Researcher: The target is a HEPN domain-containing protein from Synechococcales: MRPIATACCSMANPEATRLLRIARRDLKMARRLLDPDVEEPSWGWAAQQCLEKTLKAWLHSRGVQPPATHDIARLLLLLQKAGVDITELKPLRAFSTFAVQCRYDDDPGELGLDRAAWCNRAEALIEQVEIQIV

The starting design is a nanobody: ELQLVESGGGLVQAGGSLTVSCAASGDTISKYLLGWSRQAPGKERELVAEILPRGRAYYADTVKGRFTISRDNAKNTLYLQMNSLKPEDTAMYYCAAIHALFAFGGFTHWGQGTQVTVSG

Co-folded model of the target and the binder:
Amino acid sequence: MRPIATACCSMANPEATRLLRIARRDLKMARRLLDPDVEEPSWGWAAQQCLEKTLKAWLHSRGVQPPATHDIARLLLLLQKAGVDITELKPLRAFSTFAVQCRYDDDPGELGLDRAAWCNRAEALIEQVEIQIV
Amino acid sequence: ELQLVESGGGLVQAGGSLTVSCAASGDTISKYLLGWSRQAPGKERELVAEILPRGRAYYADTVKGRFTISRDNAKNTLYLQMNSLKPEDTAMYYCAAIHALFAFGGFTHWGQGTQVTVSG
Repeated sequence: MRPIATACCSMANPEATRLLRIARRDLKMARRLLDPDVEEPSWGWAAQQCLEKTLKAWLHSRGVQPPATHDIARLLLLLQKAGVDITELKPLRAFSTFAVQCRYDDDPGELGLDRAAWCNRAEALIEQVEIQIV
Repeated sequence: ELQLVESGGGLVQAGGSLTVSCAASGDTISKYLLGWSRQAPGKERELVAEILPRGRAYYADTVKGRFTISRDNAKNTLYLQMNSLKPEDTAMYYCAAIHALFAFGGFTHWGQGTQVTVSG
């Protein structure tokens, strides 16, 4: 039986709560960049920012202070050290290795997801991390 | 372990409708991202639709406005309602799942498929 959060409020994990709010804002930006008339490298940047904040919030929920990094692979390793099985999350390392600030790899075959499907997967992850910080 | 079994496939005339279902067992679907993929002969498998635990859906452009994905967590079942069917929709339809915490992985659980054939 999962312990029920005894304190009522989002203030139990204020930094994780803040990071998830920012992650949802980055996700909203990534969804705005799906427009087929706009071809910009900035979708990858918004997607990476969303993912980074989400993983940092997850680390906070497990009592780990996340480092100041944009490196998704490093955040995943820290989650692994905190007891999270990252086997199914390993494809997200692509955001680190493709230097999202410079260019996002536009080869759709890596995850088999277009941008809209990716955004929905990110929303699912945010939802699950929100449950863990309550 | 989550197991998935599709049903409801069959032969239907162009312009017709069909619902395929996916019954889950071994775990509840409430914590899973669920989806439908299809594979036509000689083609690669393609994602048709997926649905988050809280119900937001995604649809491939080829089926938007015609197909509706839904989930019933109480019955542990996923559905795909297909309307205005075209011969190009002919394929084996697969139910798929991944635990939502790991949603960026490829689907980890797959059914055996149900054949949908659209004639005319």

How does it sit?

Modeller: All structures and outcomes here are computed predictions, untested by experiment. Numbering runs sequentially along each chain, without an antibody scheme.

The nanobody lies against target helices. Its Leu33 in CDR1, Glu50 in CDR2 and Ala103 to Gly105 in CDR3 surround target Arg121, with Glu50 forming a salt bridge. Binder Phe104 rests against target Leu92, Trp118, Arg121, Ala122 and Leu125, while binder Arg54 and Arg56 pair with target Glu130 and Glu123.

Researcher: Characterise the effect of the binder substitutions Leu33 to Trp and Phe104 to Tyr.

Modeller: Unfavourable: predicted binding suffers. Both original residues touch target Arg121, and the mutant has no reliable pose. Tryptophan may crowd that arginine, or tyrosine's hydroxyl may suit the largely hydrophobic patch poorly.

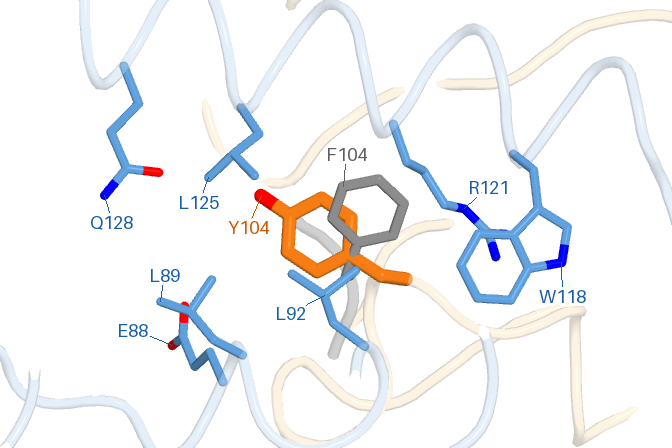
Phe104 to Tyr, old side chain gray and new orange, with target residues including Leu92, Trp118 and Arg121 in blue. Only one of the repeated predictions is pictured each time, with dashes for its possible hydrogen bonds; the description keeps to bonds found in a majority of the models.

Researcher: Would Leu52 to Ser with Ala103 to Glu bind better or worse?

Modeller: Far worse than the start, by prediction, and it cannot be placed confidently. Serine probably sacrifices the leucine's packing against target Asn120, Glu123 and Ala124. Glutamate adds bulk and charge where alanine fits against target Arg121.

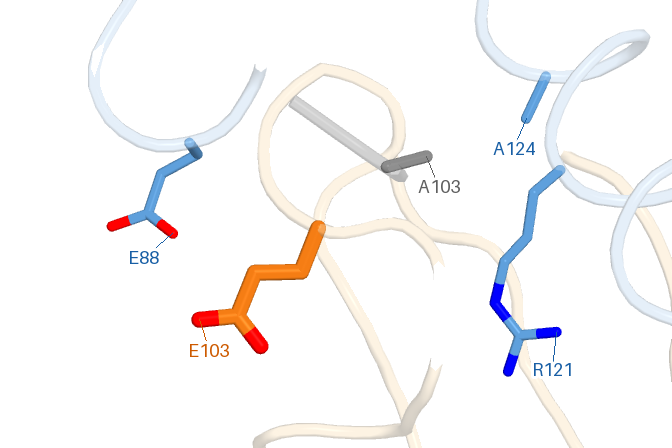
Ala103 to Glu, beside target Glu88, Arg121 and Ala124.

Researcher: Your verdict on Ile98 to Thr with Ala100 to Val?

Modeller: A predicted help, making this the running best. In CDR3, valine keeps alanine's contact with target Gln128 and also reaches Ala124, while position 98 has no steady contact either way. Binder Arg56 also loses a potentially repulsive approach to target Arg31. The extra packing may contribute, but neither substitution is isolated.

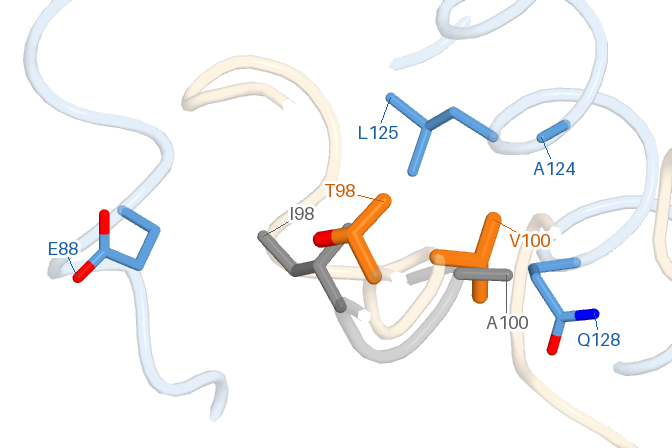
Ala100 to Val and Ile98 to Thr, with target Ala124 and Gln128.

Researcher: Characterise the outcome of Arg54 to Glu with Val100 to Trp.

Modeller: Greatly impaired binding is predicted, with no dependable pose. Binder Arg54 contacts target Glu127 and pairs with Glu130, so reversing its charge probably brings repulsion. Tryptophan may also overfill valine's space.

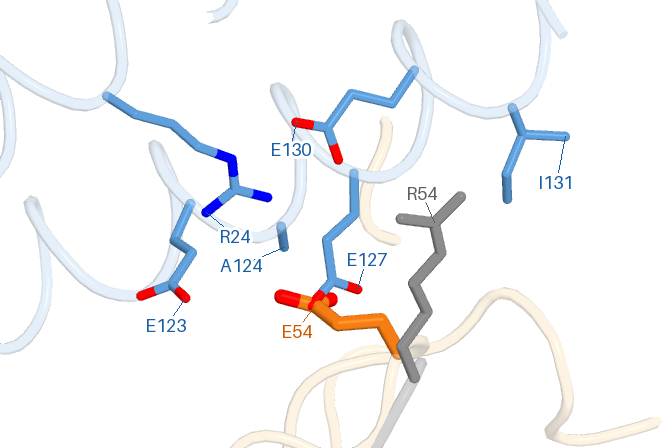
Arg54 to Glu, laid onto the earlier design's pose, near target Glu127 and Glu130.

Researcher: What happens with Val100 to Asn and Phe107 to Lys?

Modeller: Predicted binding is roughly unchanged, so neither is kept. Asparagine gives up valine's packing and only grazes target Glu88, while lysine loses phenylalanine's faint contact with target Arg121. The contacts don't explain why this costs so little.

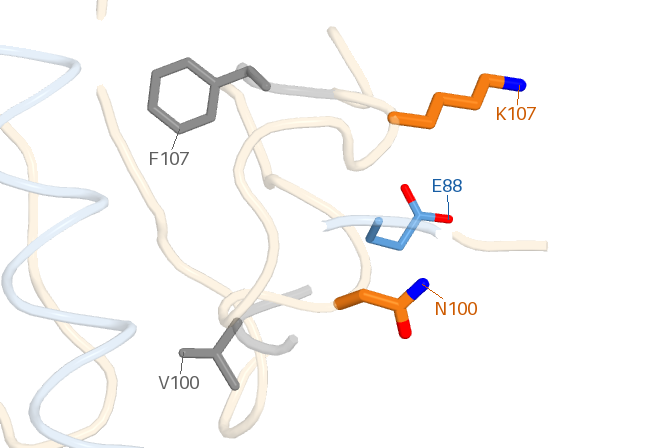
Val100 to Asn and Phe107 to Lys, with the old binder laid onto the new pose and target Glu88 drawn.

Researcher: What is the effect of Phe102 to Gly with Ala103 to Gly?

Modeller: Favourable: modelled binding improves, and both carry forward. Position 102 now just brushes target Glu88. Position 103 loses its packing on target Arg121 but keeps its backbone hydrogen bond there. Since contact shrinks, the gain may come from glycine letting CDR3 adopt a less strained shape.

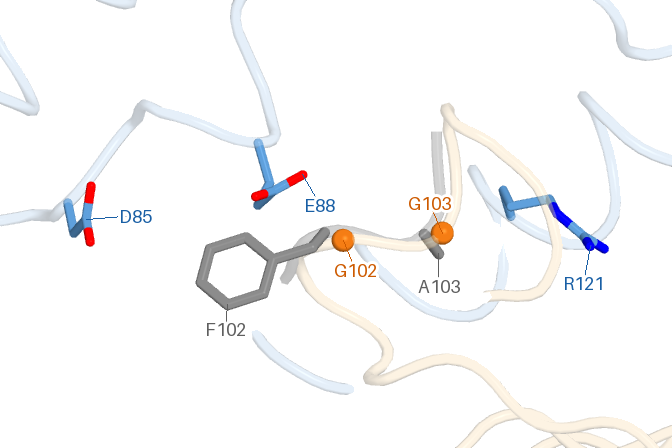
Ala103 to Gly and Phe102 to Gly, with target Asp85, Glu88 and Arg121.

Researcher: Is Leu52 to Ser with Gly106 to Asn better or worse than the running best?

Modeller: Far worse in the prediction, with no settled pose. Binder Leu52 lies against target Glu123, Ala124 and Glu127, whereas Gly106 only skims target Leu113 and Arg121. Both Ser52 mutants fare badly, suggesting the leucine matters, though each carries another substitution.

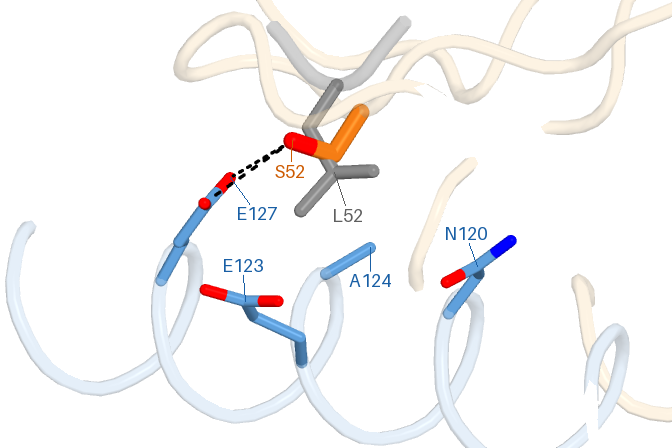
Leu52 to Ser, facing target Glu123, Ala124 and Glu127.

Researcher: Lys31 to Asn with Thr98 to Ile: help, hindrance or neither?

Modeller: A help to computed binding, and the new running best. The restored isoleucine now packs against target Arg121, and Asn31 in CDR1 lightly meets target Gln128, where neither predecessor has steady contact. The backbone hydrogen bond to that arginine moves from binder Gly103 to Gly105. Isoleucine may fit the altered loop better, though its share of the gain is unknown.

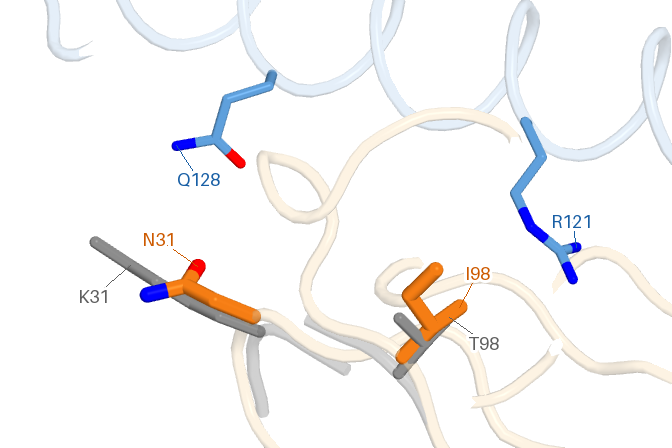
Thr98 to Ile and Lys31 to Asn, with target Arg121 and Gln128.

Researcher: Characterise the outcome of Gly102 to Arg with Thr108 to Val.

Modeller: Impaired binding is expected. Arginine gains packing on target Glu88, and valine a faint contact with target Arg121. However, Arg121 loses its salt bridge to binder Glu50 and its packing with Ile98, which plausibly outweighs those gains.

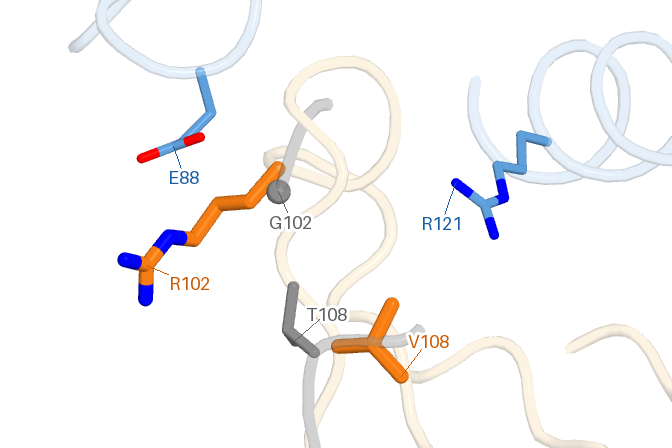
Gly102 to Arg and Thr108 to Val, with target Glu88 and Arg121.

Researcher: What happens if we go with Phe104 to Val and Gly105 to Val?

Modeller: Predicted binding gets much weaker. Position 104 leaves the target patch around Leu92, Trp118 and Leu125 and rests on Pro91 instead, while position 105 loses its backbone hydrogen bond to target Arg121. Valine seems too small to replace the ring, and may restrict the backbone where glycine bends freely.

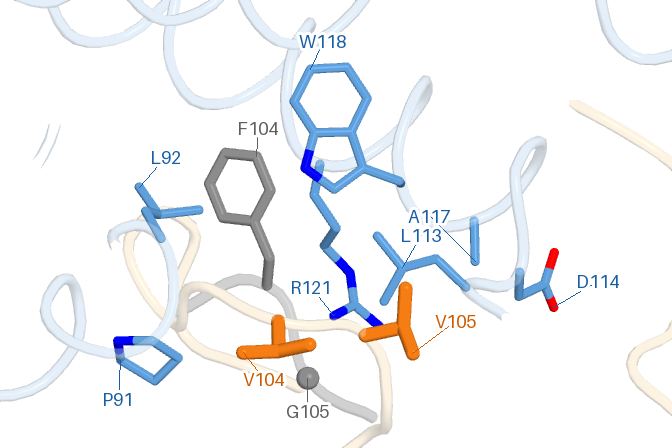
Phe104 to Val and Gly105 to Val, with target Pro91, Leu92, Trp118 and Arg121.

Researcher: Characterise the effect of Tyr58 to Asn with Gly102 to Asn.

Modeller: Unfavourable: modelled binding suffers greatly, and placement is uncertain. Binder Tyr58 hydrogen-bonds to target Arg31 and Glu123 and lies against Asn120, a span probably beyond asparagine. Gly102 makes little contact, but replacing it may stiffen the loop.

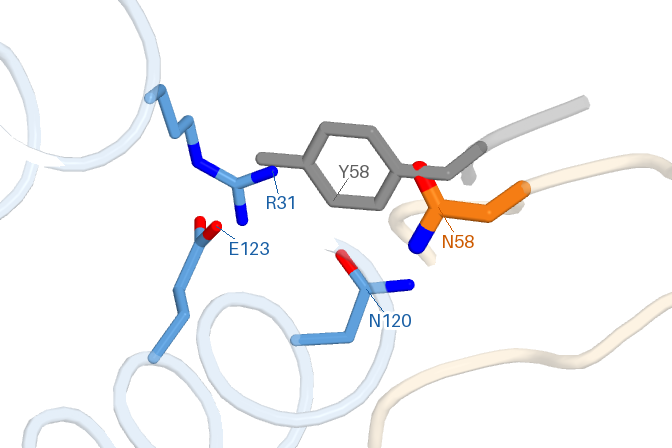
Tyr58 to Asn, beside target Arg31, Asn120 and Glu123.

Researcher: Would Glu50 to Thr with Phe107 to Asp bind better or worse?

Modeller: Far worse than the running best, as modelled, with no trustworthy pose. Binder Glu50 hydrogen-bonds to target Asn120 and forms the salt bridge with Arg121, which neutral threonine cannot make. Phe107 hardly meets the target, but a charge there could disturb CDR3.

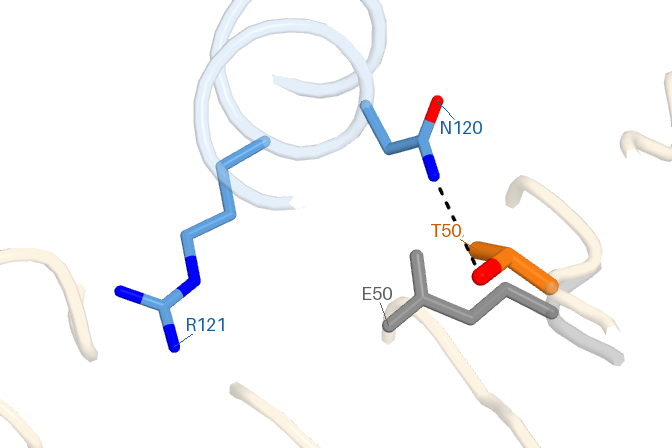
Glu50 to Thr, facing target Asn120 and Arg121.

Researcher: Your verdict on Ile98 to Thr with Gly102 to Phe?

Modeller: A hindrance to predicted binding. Phenylalanine regains packing on target Glu88, but threonine scarcely reaches target Arg121, which also loses its hydrogen bond to binder Gly105. Holding that arginine appears worth more than covering the glutamate.

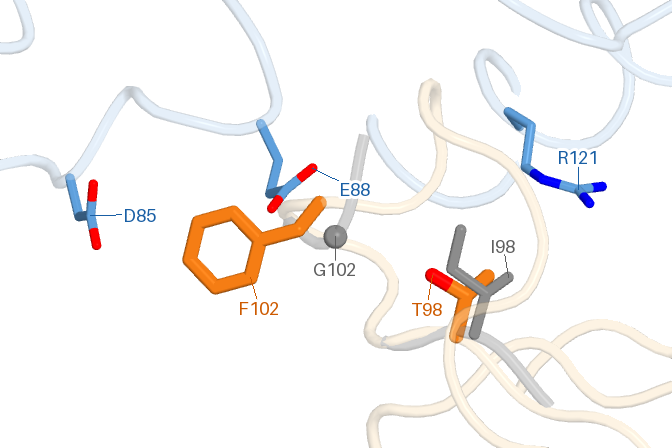
Gly102 to Phe and Ile98 to Thr, with target Asp85, Glu88 and Arg121.

Researcher: What is the outcome of Gly102 to Arg with Phe107 to Tyr?

Modeller: Impaired binding, by prediction. Arginine only grazes target Glu88 and Leu89, forming no salt bridge, and tyrosine stays as marginal to target Arg121 as phenylalanine. Binder Leu33 loses contact with target Ala124. Lost glycine flexibility is a possible cause.

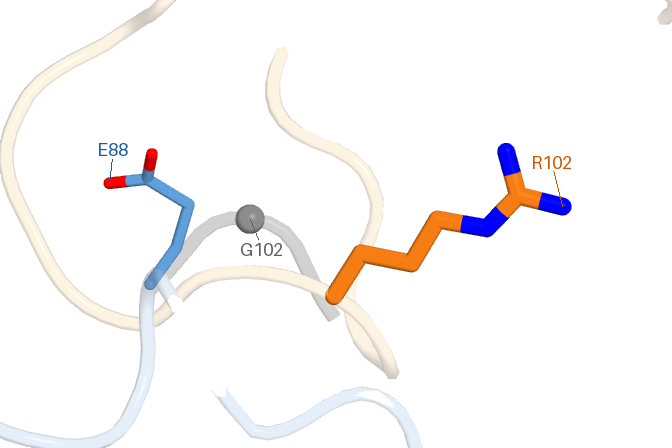
Gly102 to Arg, near target Glu88.

Researcher: What happens with Leu52 to Arg and Val100 to Tyr?

Modeller: Expected binding gets much weaker, and no clear pose emerges. Leucine sits against target Glu123, Ala124 and Glu127, and valine against Gln128. The larger replacements may crowd this helix, despite the acidic neighbours available to arginine.

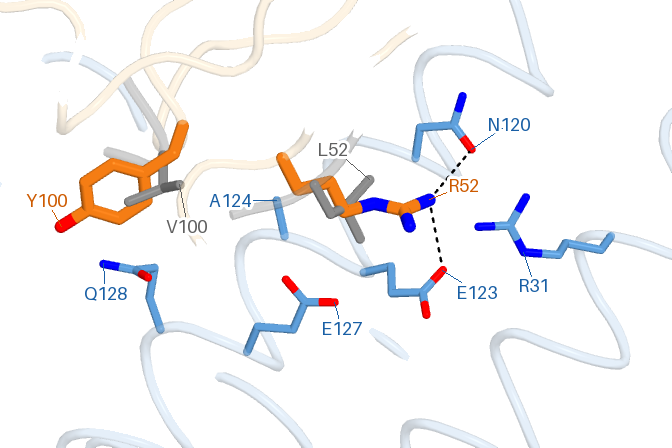
Leu52 to Arg and Val100 to Tyr, with target Glu123, Ala124, Glu127 and Gln128.

Researcher: Characterise the effect of Pro53 to Ile with Ile98 to Leu.

Modeller: Neutral: predicted binding is about the same, so the running best stays. Where proline makes little contact, Ile53 packs against target Glu127 and Gln128 and adds a backbone hydrogen bond to Glu127. Leu98 preserves the packing on target Arg121. Binder Leu52 loses target Ala124, perhaps offsetting the gains.

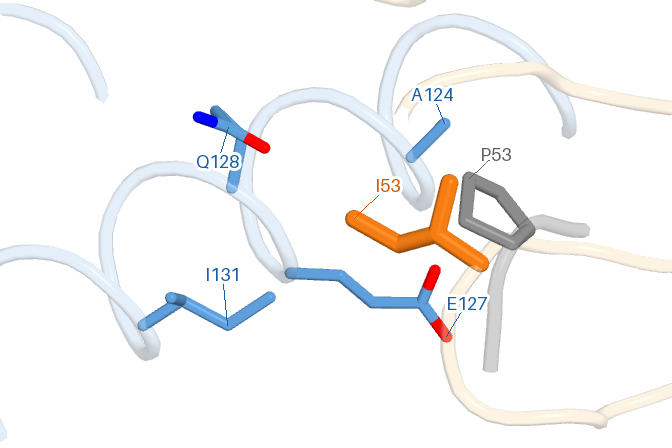
Pro53 to Ile, beside target Ala124, Glu127 and Gln128.

Researcher: Which design is best overall?

Modeller: The one carrying Lys31 to Asn, Ala100 to Val, Phe102 to Gly and Ala103 to Gly. It has a confidently modelled interface and is predicted to bind far better than the start: ELQLVESGGGLVQAGGSLTVSCAASGDTISNYLLGWSRQAPGKERELVAEILPRGRAYYADTVKGRFTISRDNAKNTLYLQMNSLKPEDTAMYYCAAIHVLGGFGGFTHWGQGTQVTVSG

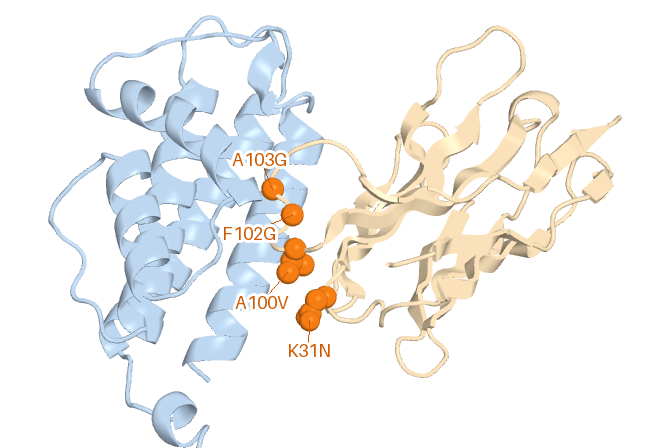
The whole final complex, target pale blue and binder pale orange, with side chains that differ from the start as orange spheres.

Researcher: What does this target want from a binder?

Modeller: The predictions favour enclosing target Arg121 with an acid at binder position 50, aliphatic side chains at 33 and 98, and the backbone of Gly105, while Phe104 covers the adjoining hydrophobic patch. Along the target helix bearing Glu123 and Glu130, they favour binder Leu52 for packing, Tyr58 for hydrogen bonds and positive charge at 54. Position 100 does best compact, and 102 and 103 as glycines.

They disfavour bulky aromatics at 100, larger residues at 102, charge reversal at 54, and shrinking 50, 52, 58 or 104. Because the substitutions come in pairs, each single-position preference remains an inference.